Side-chain recognition of bacterial 7,8-dihydroneopterin aldolase by a nanobody

A helical tryptophan, with its broad indole ring, was the most distinctive residue of the site examined on 7,8-dihydroneopterin aldolase, a bacterial enzyme of folate biosynthesis. The binder was a 119-residue nanobody, numbered sequentially along its chain, as was the target. All complexes were modeled, and all binding outcomes were predictions rather than measurements.

Target sequence: MSRDIVYIRDLQVETIIGIYDWERKIKQTVSIDIEMATDIAKAAKSDNIEDALNYKAVGKRIIKLVADSEYQLIETMVETIAQIVLKEFNVNWLRLRVSKPGALRGAKDVGIVIERQNAE

Starting nanobody sequence: EVQLVESGGGVVQPGGSLRLSCAASGSTDDILASAWYRQAPGKQRELVALINRQGNIASADSVKGRFTISRVNAKDTVYLQMNSLRPEDTALYYCYMGIQQGTEVLEYWGQGTLVTVSS

Predicted complex (target, then binder):
Amino acid sequence: MSRDIVYIRDLQVETIIGIYDWERKIKQTVSIDIEMATDIAKAAKSDNIEDALNYKAVGKRIIKLVADSEYQLIETMVETIAQIVLKEFNVNWLRLRVSKPGALRGAKDVGIVIERQNAE
Amino acid sequence: EVQLVESGGGVVQPGGSLRLSCAASGSTDDILASAWYRQAPGKQRELVALINRQGNIASADSVKGRFTISRVNAKDTVYLQMNSLRPEDTALYYCYMGIQQGTEVLEYWGQGTLVTVSS
């Protein structure tokens, strides 16, 4: 069984994230990657935009959620994004990464990857 | 152990300029944020400006357009350029750094450098 994916890679959003006092006073950039299962065959057959996953709307929704947020934990941010995408868009499975570039010296980024799906 | 050493304070007339510097000495793994705070007599310590590792900057409204924070990563040094100084900027200015050491983030403070703005 194959799984077709629509993806958004390196969606950069400025937000307040972290537990330290200095983190609460300044916006940091987080990077978001999301892969979403979708039915490519239907859209390809009809050539109709309404049969395709609206990844632009997904991206805008994620940007607004994260930019307006002040989470302490990346764990909370990543789970909230996942549940909103599963609930508000016709997406039944996703893989999501949220990371903080420059969070650890010598590392490009440090982050969390989760995989979530709706109950069938 | 990390120690922060400030310099550049002094007495200046209104409208003048000063440049504060702060250097971290000792073994540092990673400086995540650097900042300047100030405390005038009888007042609480307040954030003046902060720069994080990504280069994002936050400043108090009272100093925006007049004070600029910057850093030199190769020297573990942070600067505060203070222009158009006013008598209300008179305070003891403290350097602050949040530094990753192992799995912990530790906070370091300097001893403070006095800035006096008077005619």

Each variant was built on, and compared with, the best design so far, termed the reference. Substitutions always refer to the nanobody.

The first variant was Asp29Leu + Leu32Phe, in CDR1. Neither original residue had assignable contacts, because the starting design lacked a reliable binding pose. The pair was predicted to be deleterious. The variant also remained unplaced, so no contact explained the result.

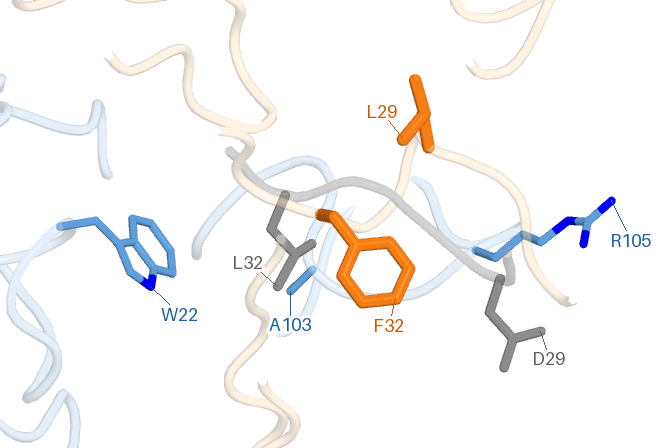
Asp29Leu + Leu32Phe is shown near target Trp22, Ala103 and Arg105, with old side chains gray, new ones orange and target residues blue. Each close-up shows one of several predicted models, with close polar atoms joined by dashes; the description keeps to bonds found in a majority of the models.

Thr28Trp + Gln54Leu + Asn56Leu replaced polar residues of CDR1 and CDR2, likewise without known partners. The combination was predicted to be neutral. The added hydrophobic surface yielded no dependable pose, and the starting design remained the reference.

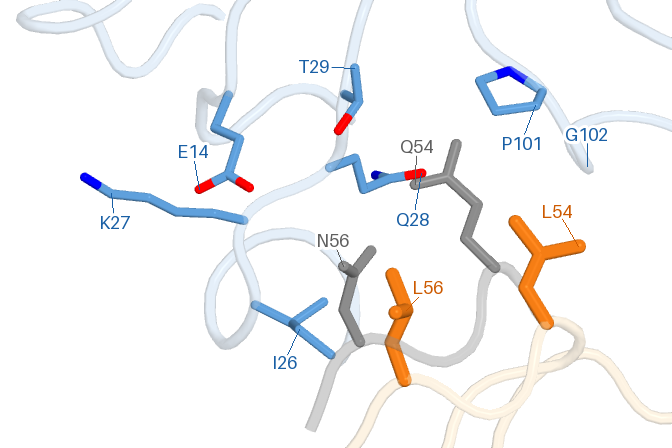
Gln54Leu and Asn56Leu are shown near target Ile26, Lys27, Gln28, Thr29 and Pro101.

Gly98Phe introduced a ring at a CDR3 position with no side chain or established contact. It was predicted to improve binding greatly and became the reference. A defined pose emerged, with Phe98 against target Tyr20 and Trp22. Burying a rigid, nonpolar ring against this aromatic pair probably supplied an anchor that glycine could not.

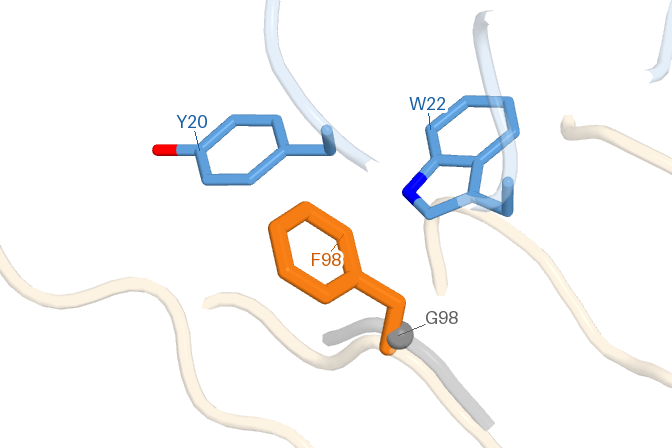
Gly98Phe is shown with target Tyr20 and Trp22.

Asn52Tyr + Tyr96Gly altered two neighbors of target Trp22, of which Asn52 also touched target Ile26. By the model, this variant was far less likely to bind. No reliable pose remained. Crowding at position 52 or removal of the ring at 96 could have been responsible.

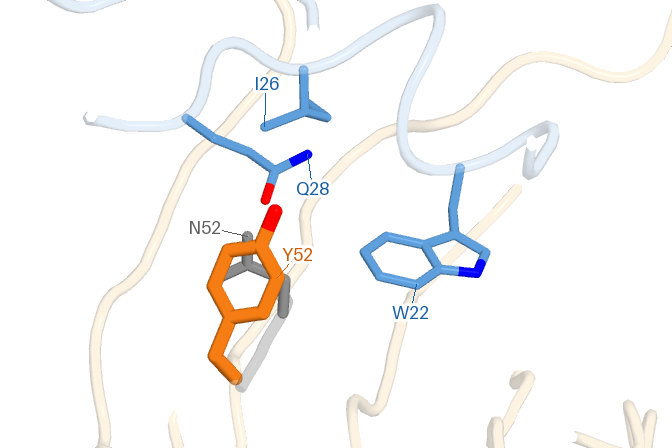
Asn52Tyr is shown with target Trp22, Ile26 and Gln28.

Asp30Glu lengthened an acidic CDR1 residue that rested against target Arg105. The substitution was computed to be unfavorable. Glutamate kept both the contact and the charge, leaving the preference for aspartate unexplained.

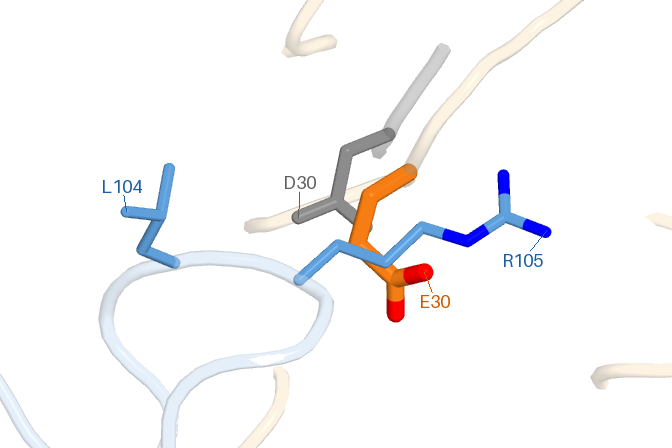
Asp30Glu is shown with target Leu104 and Arg105.

Asp29Glu made the same extension next door, where the nanobody backbone formed a hydrogen bond to target Arg105. The predicted effect was neutral, and the reference was kept. The bond persisted, as would be expected of an interaction that does not use the side chain.

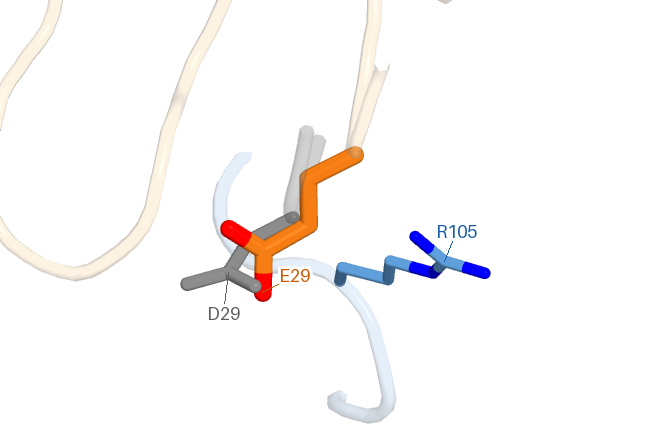
Asp29Glu is shown with target Arg105.

In Asn56Gln + Phe98Val, the asparagine had lain against target Ile26 and Lys27, and the phenylalanine against target Tyr20 and Trp22. The pair was predicted to impair binding severely. The model could no longer place the nanobody with confidence. Loss of the aromatic anchor was the likeliest cause, although the longer amide might have contributed.

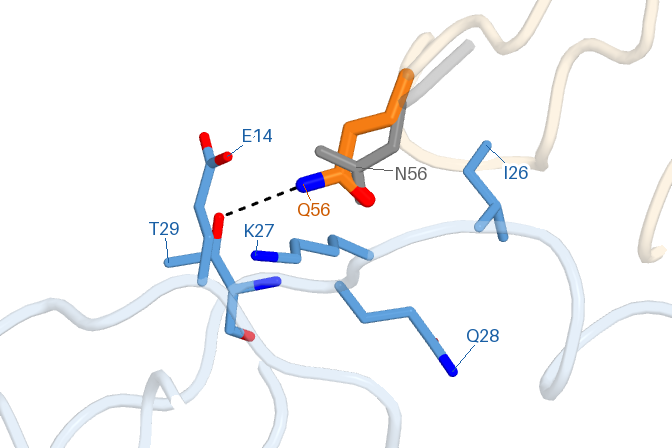
Asn56Gln is shown with target Glu14 and Ile26 to Thr29.

Leu32Asn + Gln54Ser + Phe98Tyr involved a leucine that grazed target Trp22, the anchoring ring, and a glutamine that packed on target Thr29 and hydrogen-bonded to the backbone of target Thr29 and Pro101. The variant was expected to be a weaker binder. Asn32 packed on Trp22 and Tyr98 retained both aromatic partners, but Ser54 kept only the bond to Pro101. Serine was probably too short to bridge the two strands, although nanobody Glu107 also came close to the like-charged target Asp21.

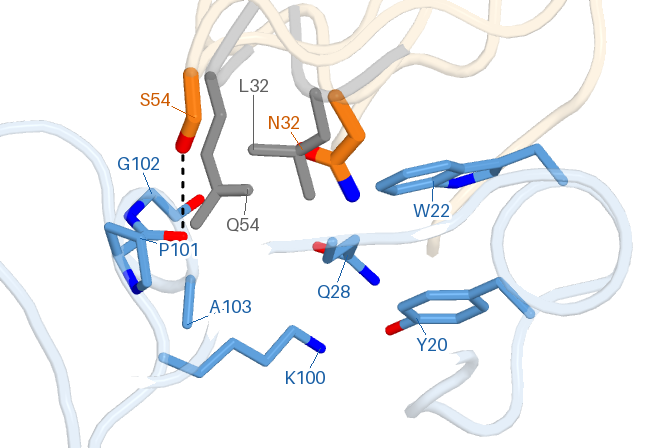
Leu32Asn and Gln54Ser are shown near target Trp22, Gln28 and Pro101.

Ile57Val trimmed a CDR2 residue that only brushed target Ile26. It was predicted to be neutral and was not retained. Valine made the same marginal contact, suggesting that the missing methyl mattered little, and nanobody Asn56 gained a hydrogen bond to target Thr29 without evident benefit.

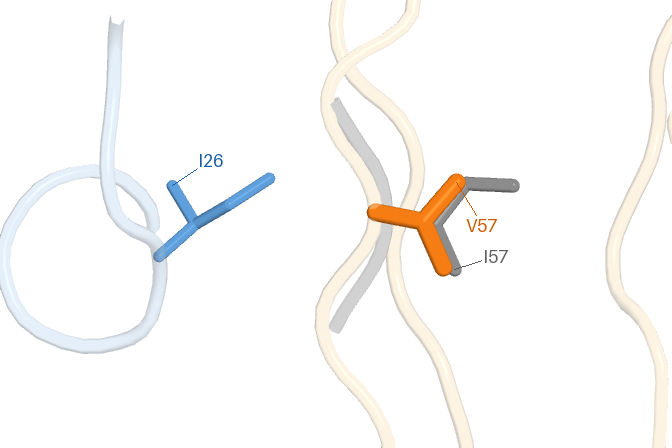
Ile57Val is shown with target Ile26.

Leu32Arg + Ile99Val changed the leucine at the edge of target Trp22 and a CDR3 residue with no persistent contact. The pair was computed to be favorable and became the reference. Arg32 packed on Trp22 and formed a salt bridge with target Glu23, despite lying near target Lys100, while Val99 remained outside the interface. Hydrogen bonds also appeared from nanobody Arg53 to the target Gly102 backbone, Asn56 to target Thr29, and Gln100 to target Tyr20. Arginine's long stem and charged tip plausibly suited an indole beside an acid, but neither substitution was tested alone.

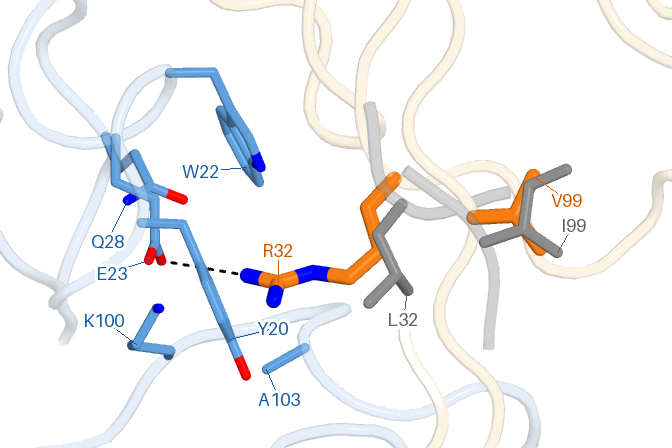
Leu32Arg + Ile99Val is shown near target Tyr20, Trp22, Glu23 and Lys100.

Asn56Thr + Val105Pro replaced a valine lying on target Tyr20 and an asparagine that ran along target Ile26, Lys27 and Gln28 and hydrogen-bonded to target Thr29. The model predicted impaired binding. Pro105 still met Tyr20, whereas Thr56 touched only Ile26, and neighboring contacts rearranged. The branched threonine probably lacked the reach of the amide along this stretch.

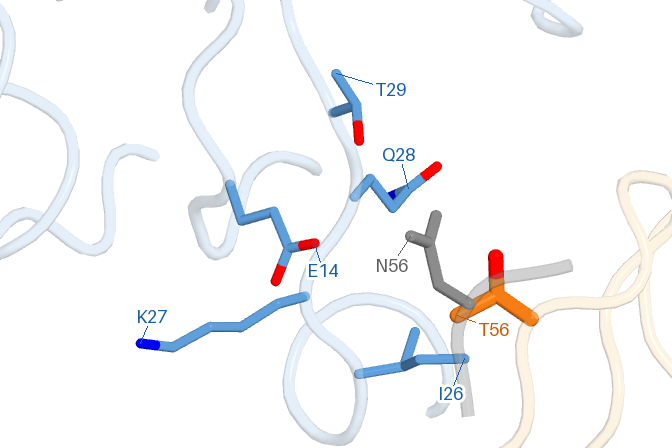
Asn56Thr is shown with target Glu14 and Ile26 to Thr29.

Asp29Asn + Arg32Met + Leu50Arg altered the residues then forming salt bridges with target Arg105 and Glu23, respectively, and a leucine packed on target Trp22 and Ile26. The combination was predicted to be strongly deleterious. The nanobody adopted a different pose, with Met32 on target Ile84 and Glu88, Arg50 skimming target Asn92, and Asn29 disengaged. Placing a charge in the hydrophobic contact, while removing the salt bridges, probably disfavored the original site.

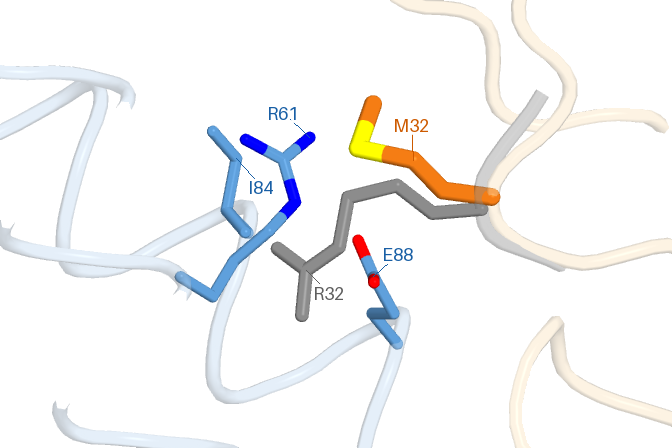
Arg32Met is shown with target Arg61, Ile84 and Glu88, the old binder being laid onto the new pose.

Phe98Val + Leu106Gly reduced the ring spanning target Tyr20 and Trp22 and a leucine with no lasting target contact. A much weaker binder was expected. Val98 reached only Trp22, and nanobody Arg32 lost its contacts with target Trp22 and Glu23. Valine again appeared too small for the aromatic pair, although Gly106, still outside the interface, might also have loosened CDR3.

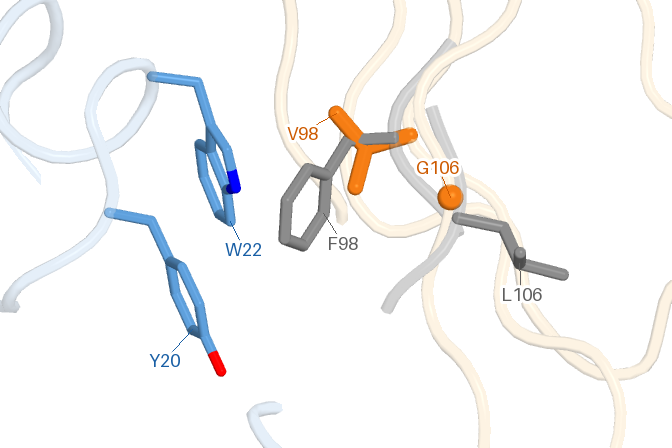
Phe98Val + Leu106Gly is shown with target Tyr20 and Trp22.

Ile57Pro returned to the position that lightly touched target Ile26. It was computed to be highly unfavorable. That contact survived, but nanobody Arg53 lost its bond to the target Gly102 backbone and Asn56 left target Lys27. Because valine had been tolerated, proline probably acted by constraining the CDR2 backbone and displacing its neighbors.

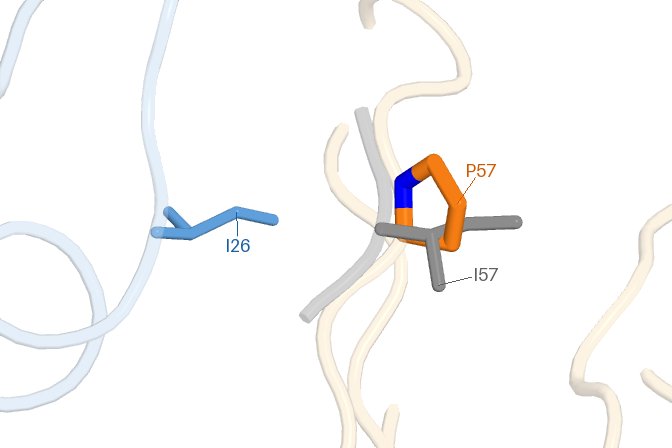
Ile57Pro is shown with target Ile26.

Asp29Ser + Ala58Asn replaced the aspartate paired with target Arg105 and an alanine resting on target Ile26. This variant was less likely to bind, by the model. Ser29 held Arg105 only through a backbone hydrogen bond, and nanobody Gln100 lost its bond to target Tyr20. Asn58 stayed on Ile26 and bonded to the target Lys25 backbone, which apparently did not offset the lost interactions or the added polarity beside isoleucine.

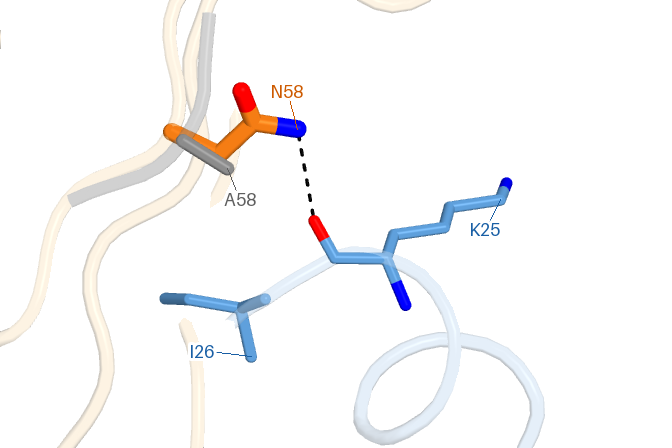
Ala58Asn is shown with target Lys25 and Ile26.

Arg32Ile + Ala33Met + Phe98Trp changed residues that all lay on target Trp22, with Arg32 also paired to target Glu23 and Phe98 touching target Tyr20. The predicted effect was strongly deleterious. The replacements preserved this packing, but the salt bridges to target Glu23 and Arg105 disappeared, as did the hydrogen bond to Tyr20. Enlarging positions 33 and 98 together may have overfilled the space around the indole.

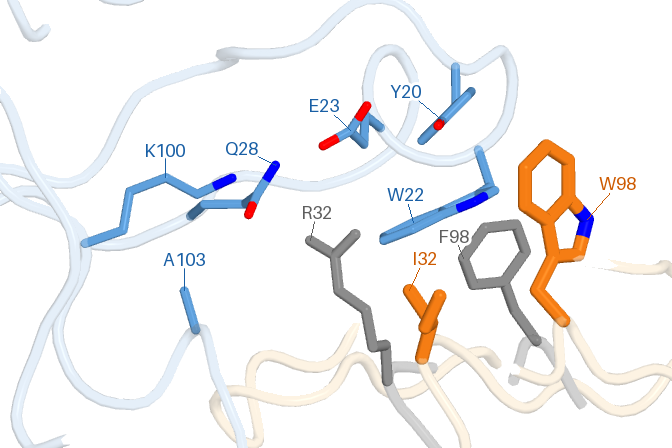
Arg32Ile and Phe98Trp are shown near target Tyr20, Trp22 and Glu23.

Thr103Val exchanged a hydroxyl for a methyl at a CDR3 position without steady target contact. Binding was predicted to be essentially unchanged, and the reference stood. Valine also stayed clear of the target, which probably explained the indifference.

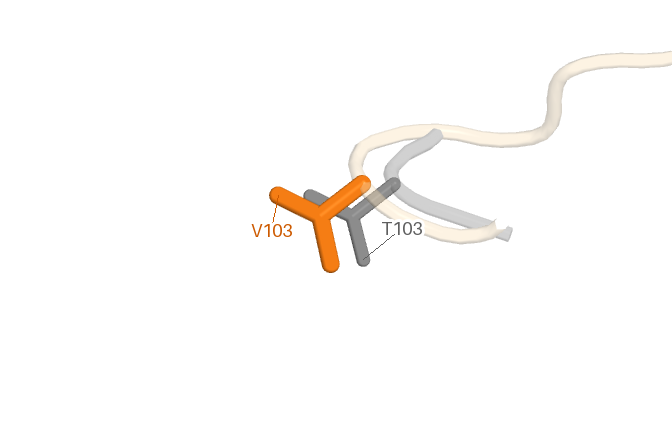
Thr103Val is shown, with no target residue close enough to be drawn.

Thr28Tyr + Asp29Trp + Glu107Asp combined substitutions at two noncontacting positions with replacement of the aspartate salt-bridged to target Arg105. The set was predicted to be beneficial and became the reference. Trp29 packed on target Leu104 and Arg105 and hydrogen-bonded to the latter through its backbone, while Tyr28 and Asp107 made no steady contact. Nanobody Asp30 settled against Arg105, Arg53 approached that like charge, and Arg32 lost its target contacts. An indole can cover both a leucine and an arginine, making Trp29 a plausible, though unisolated, source of the gain.

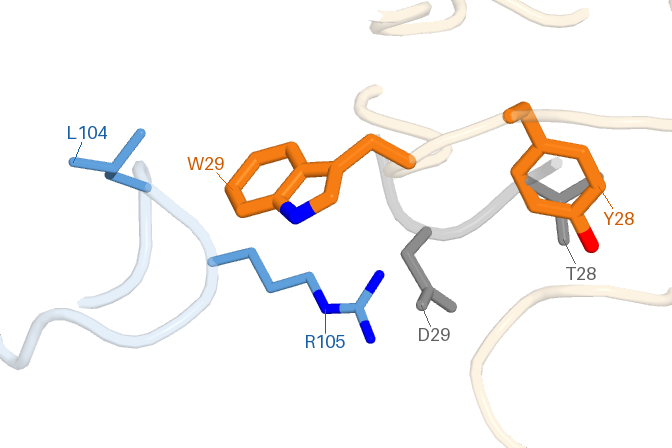
Thr28Tyr and Asp29Trp are shown with target Leu104 and Arg105, the old binder being laid onto the new pose.

Asn52Ser + Ala58Lys altered two residues touching target Ile26, with the asparagine also on target Trp22. The pair was predicted to impair binding. Ser52 retained only Trp22, Lys58 stayed on Ile26, and nanobody Asn56 lost its bond to the target Thr29 backbone. Thinner packing may have been responsible, as may the extra positive charge in a lysine-bearing region of the target.

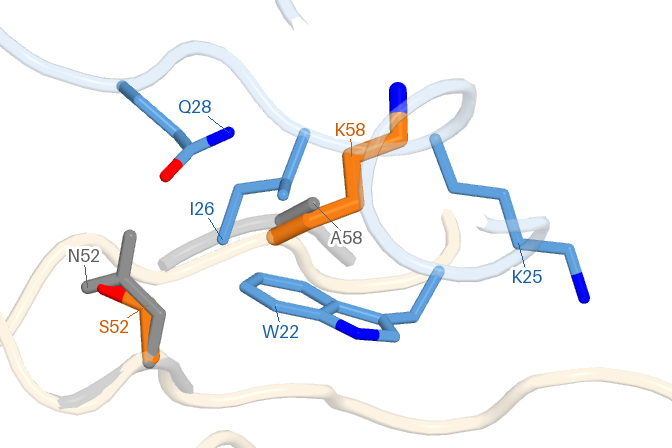
Asn52Ser + Ala58Lys is shown with target Trp22, Lys25, Ile26 and Gln28.

The best design overall therefore carried Thr28Tyr, Asp29Trp, Leu32Arg, Gly98Phe, Ile99Val and Glu107Asp. It was expected to be a far stronger binder than the starting nanobody, although its interface was modeled with only moderate confidence.

Final nanobody sequence: EVQLVESGGGVVQPGGSLRLSCAASGSYWDIRASAWYRQAPGKQRELVALINRQGNIASADSVKGRFTISRVNAKDTVYLQMNSLRPEDTALYYCYMFVQQGTEVLDYWGQGTLVTVSS

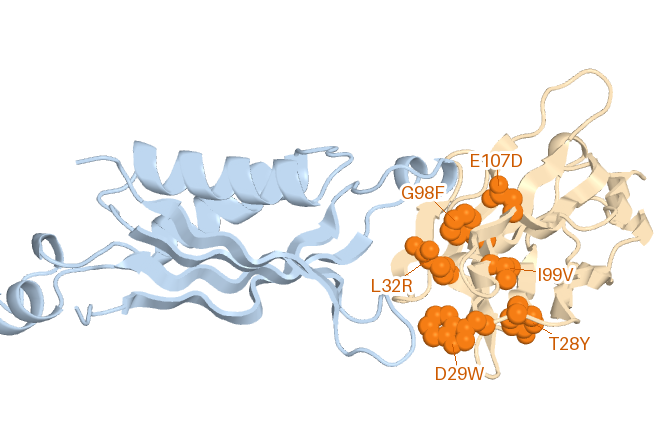
The final complex is shown with the target pale blue, the nanobody pale orange and side chains that differ from the start as orange spheres.

Above all, the predictions favored phenylalanine at nanobody position 98, against target Tyr20 and Trp22. Compact Ala33, Leu50, Asn52, Ala58 and Val105 completed the packing over these rings and target Ile26, while framework Tyr37 and Leu47 met target Lys25. The amides of Gln54 and Asn56 suited the target strands, reaching the backbone at Thr29 and, for Gln54, Pro101. The target loop from Gly102 to Arg105 was covered by Arg53, a large aromatic at 29 and a short acid at 30. Arg32 belonged to a favorable pair, but its salt bridge appeared dispensable.

The predictions argued most directly against proline at 57 and glutamate at 30. Combined substitutions also cautioned against valine at 98, added bulk around target Trp22, a charge at 50, shortening 54, and replacing Asn52, Asn56 or Ala58.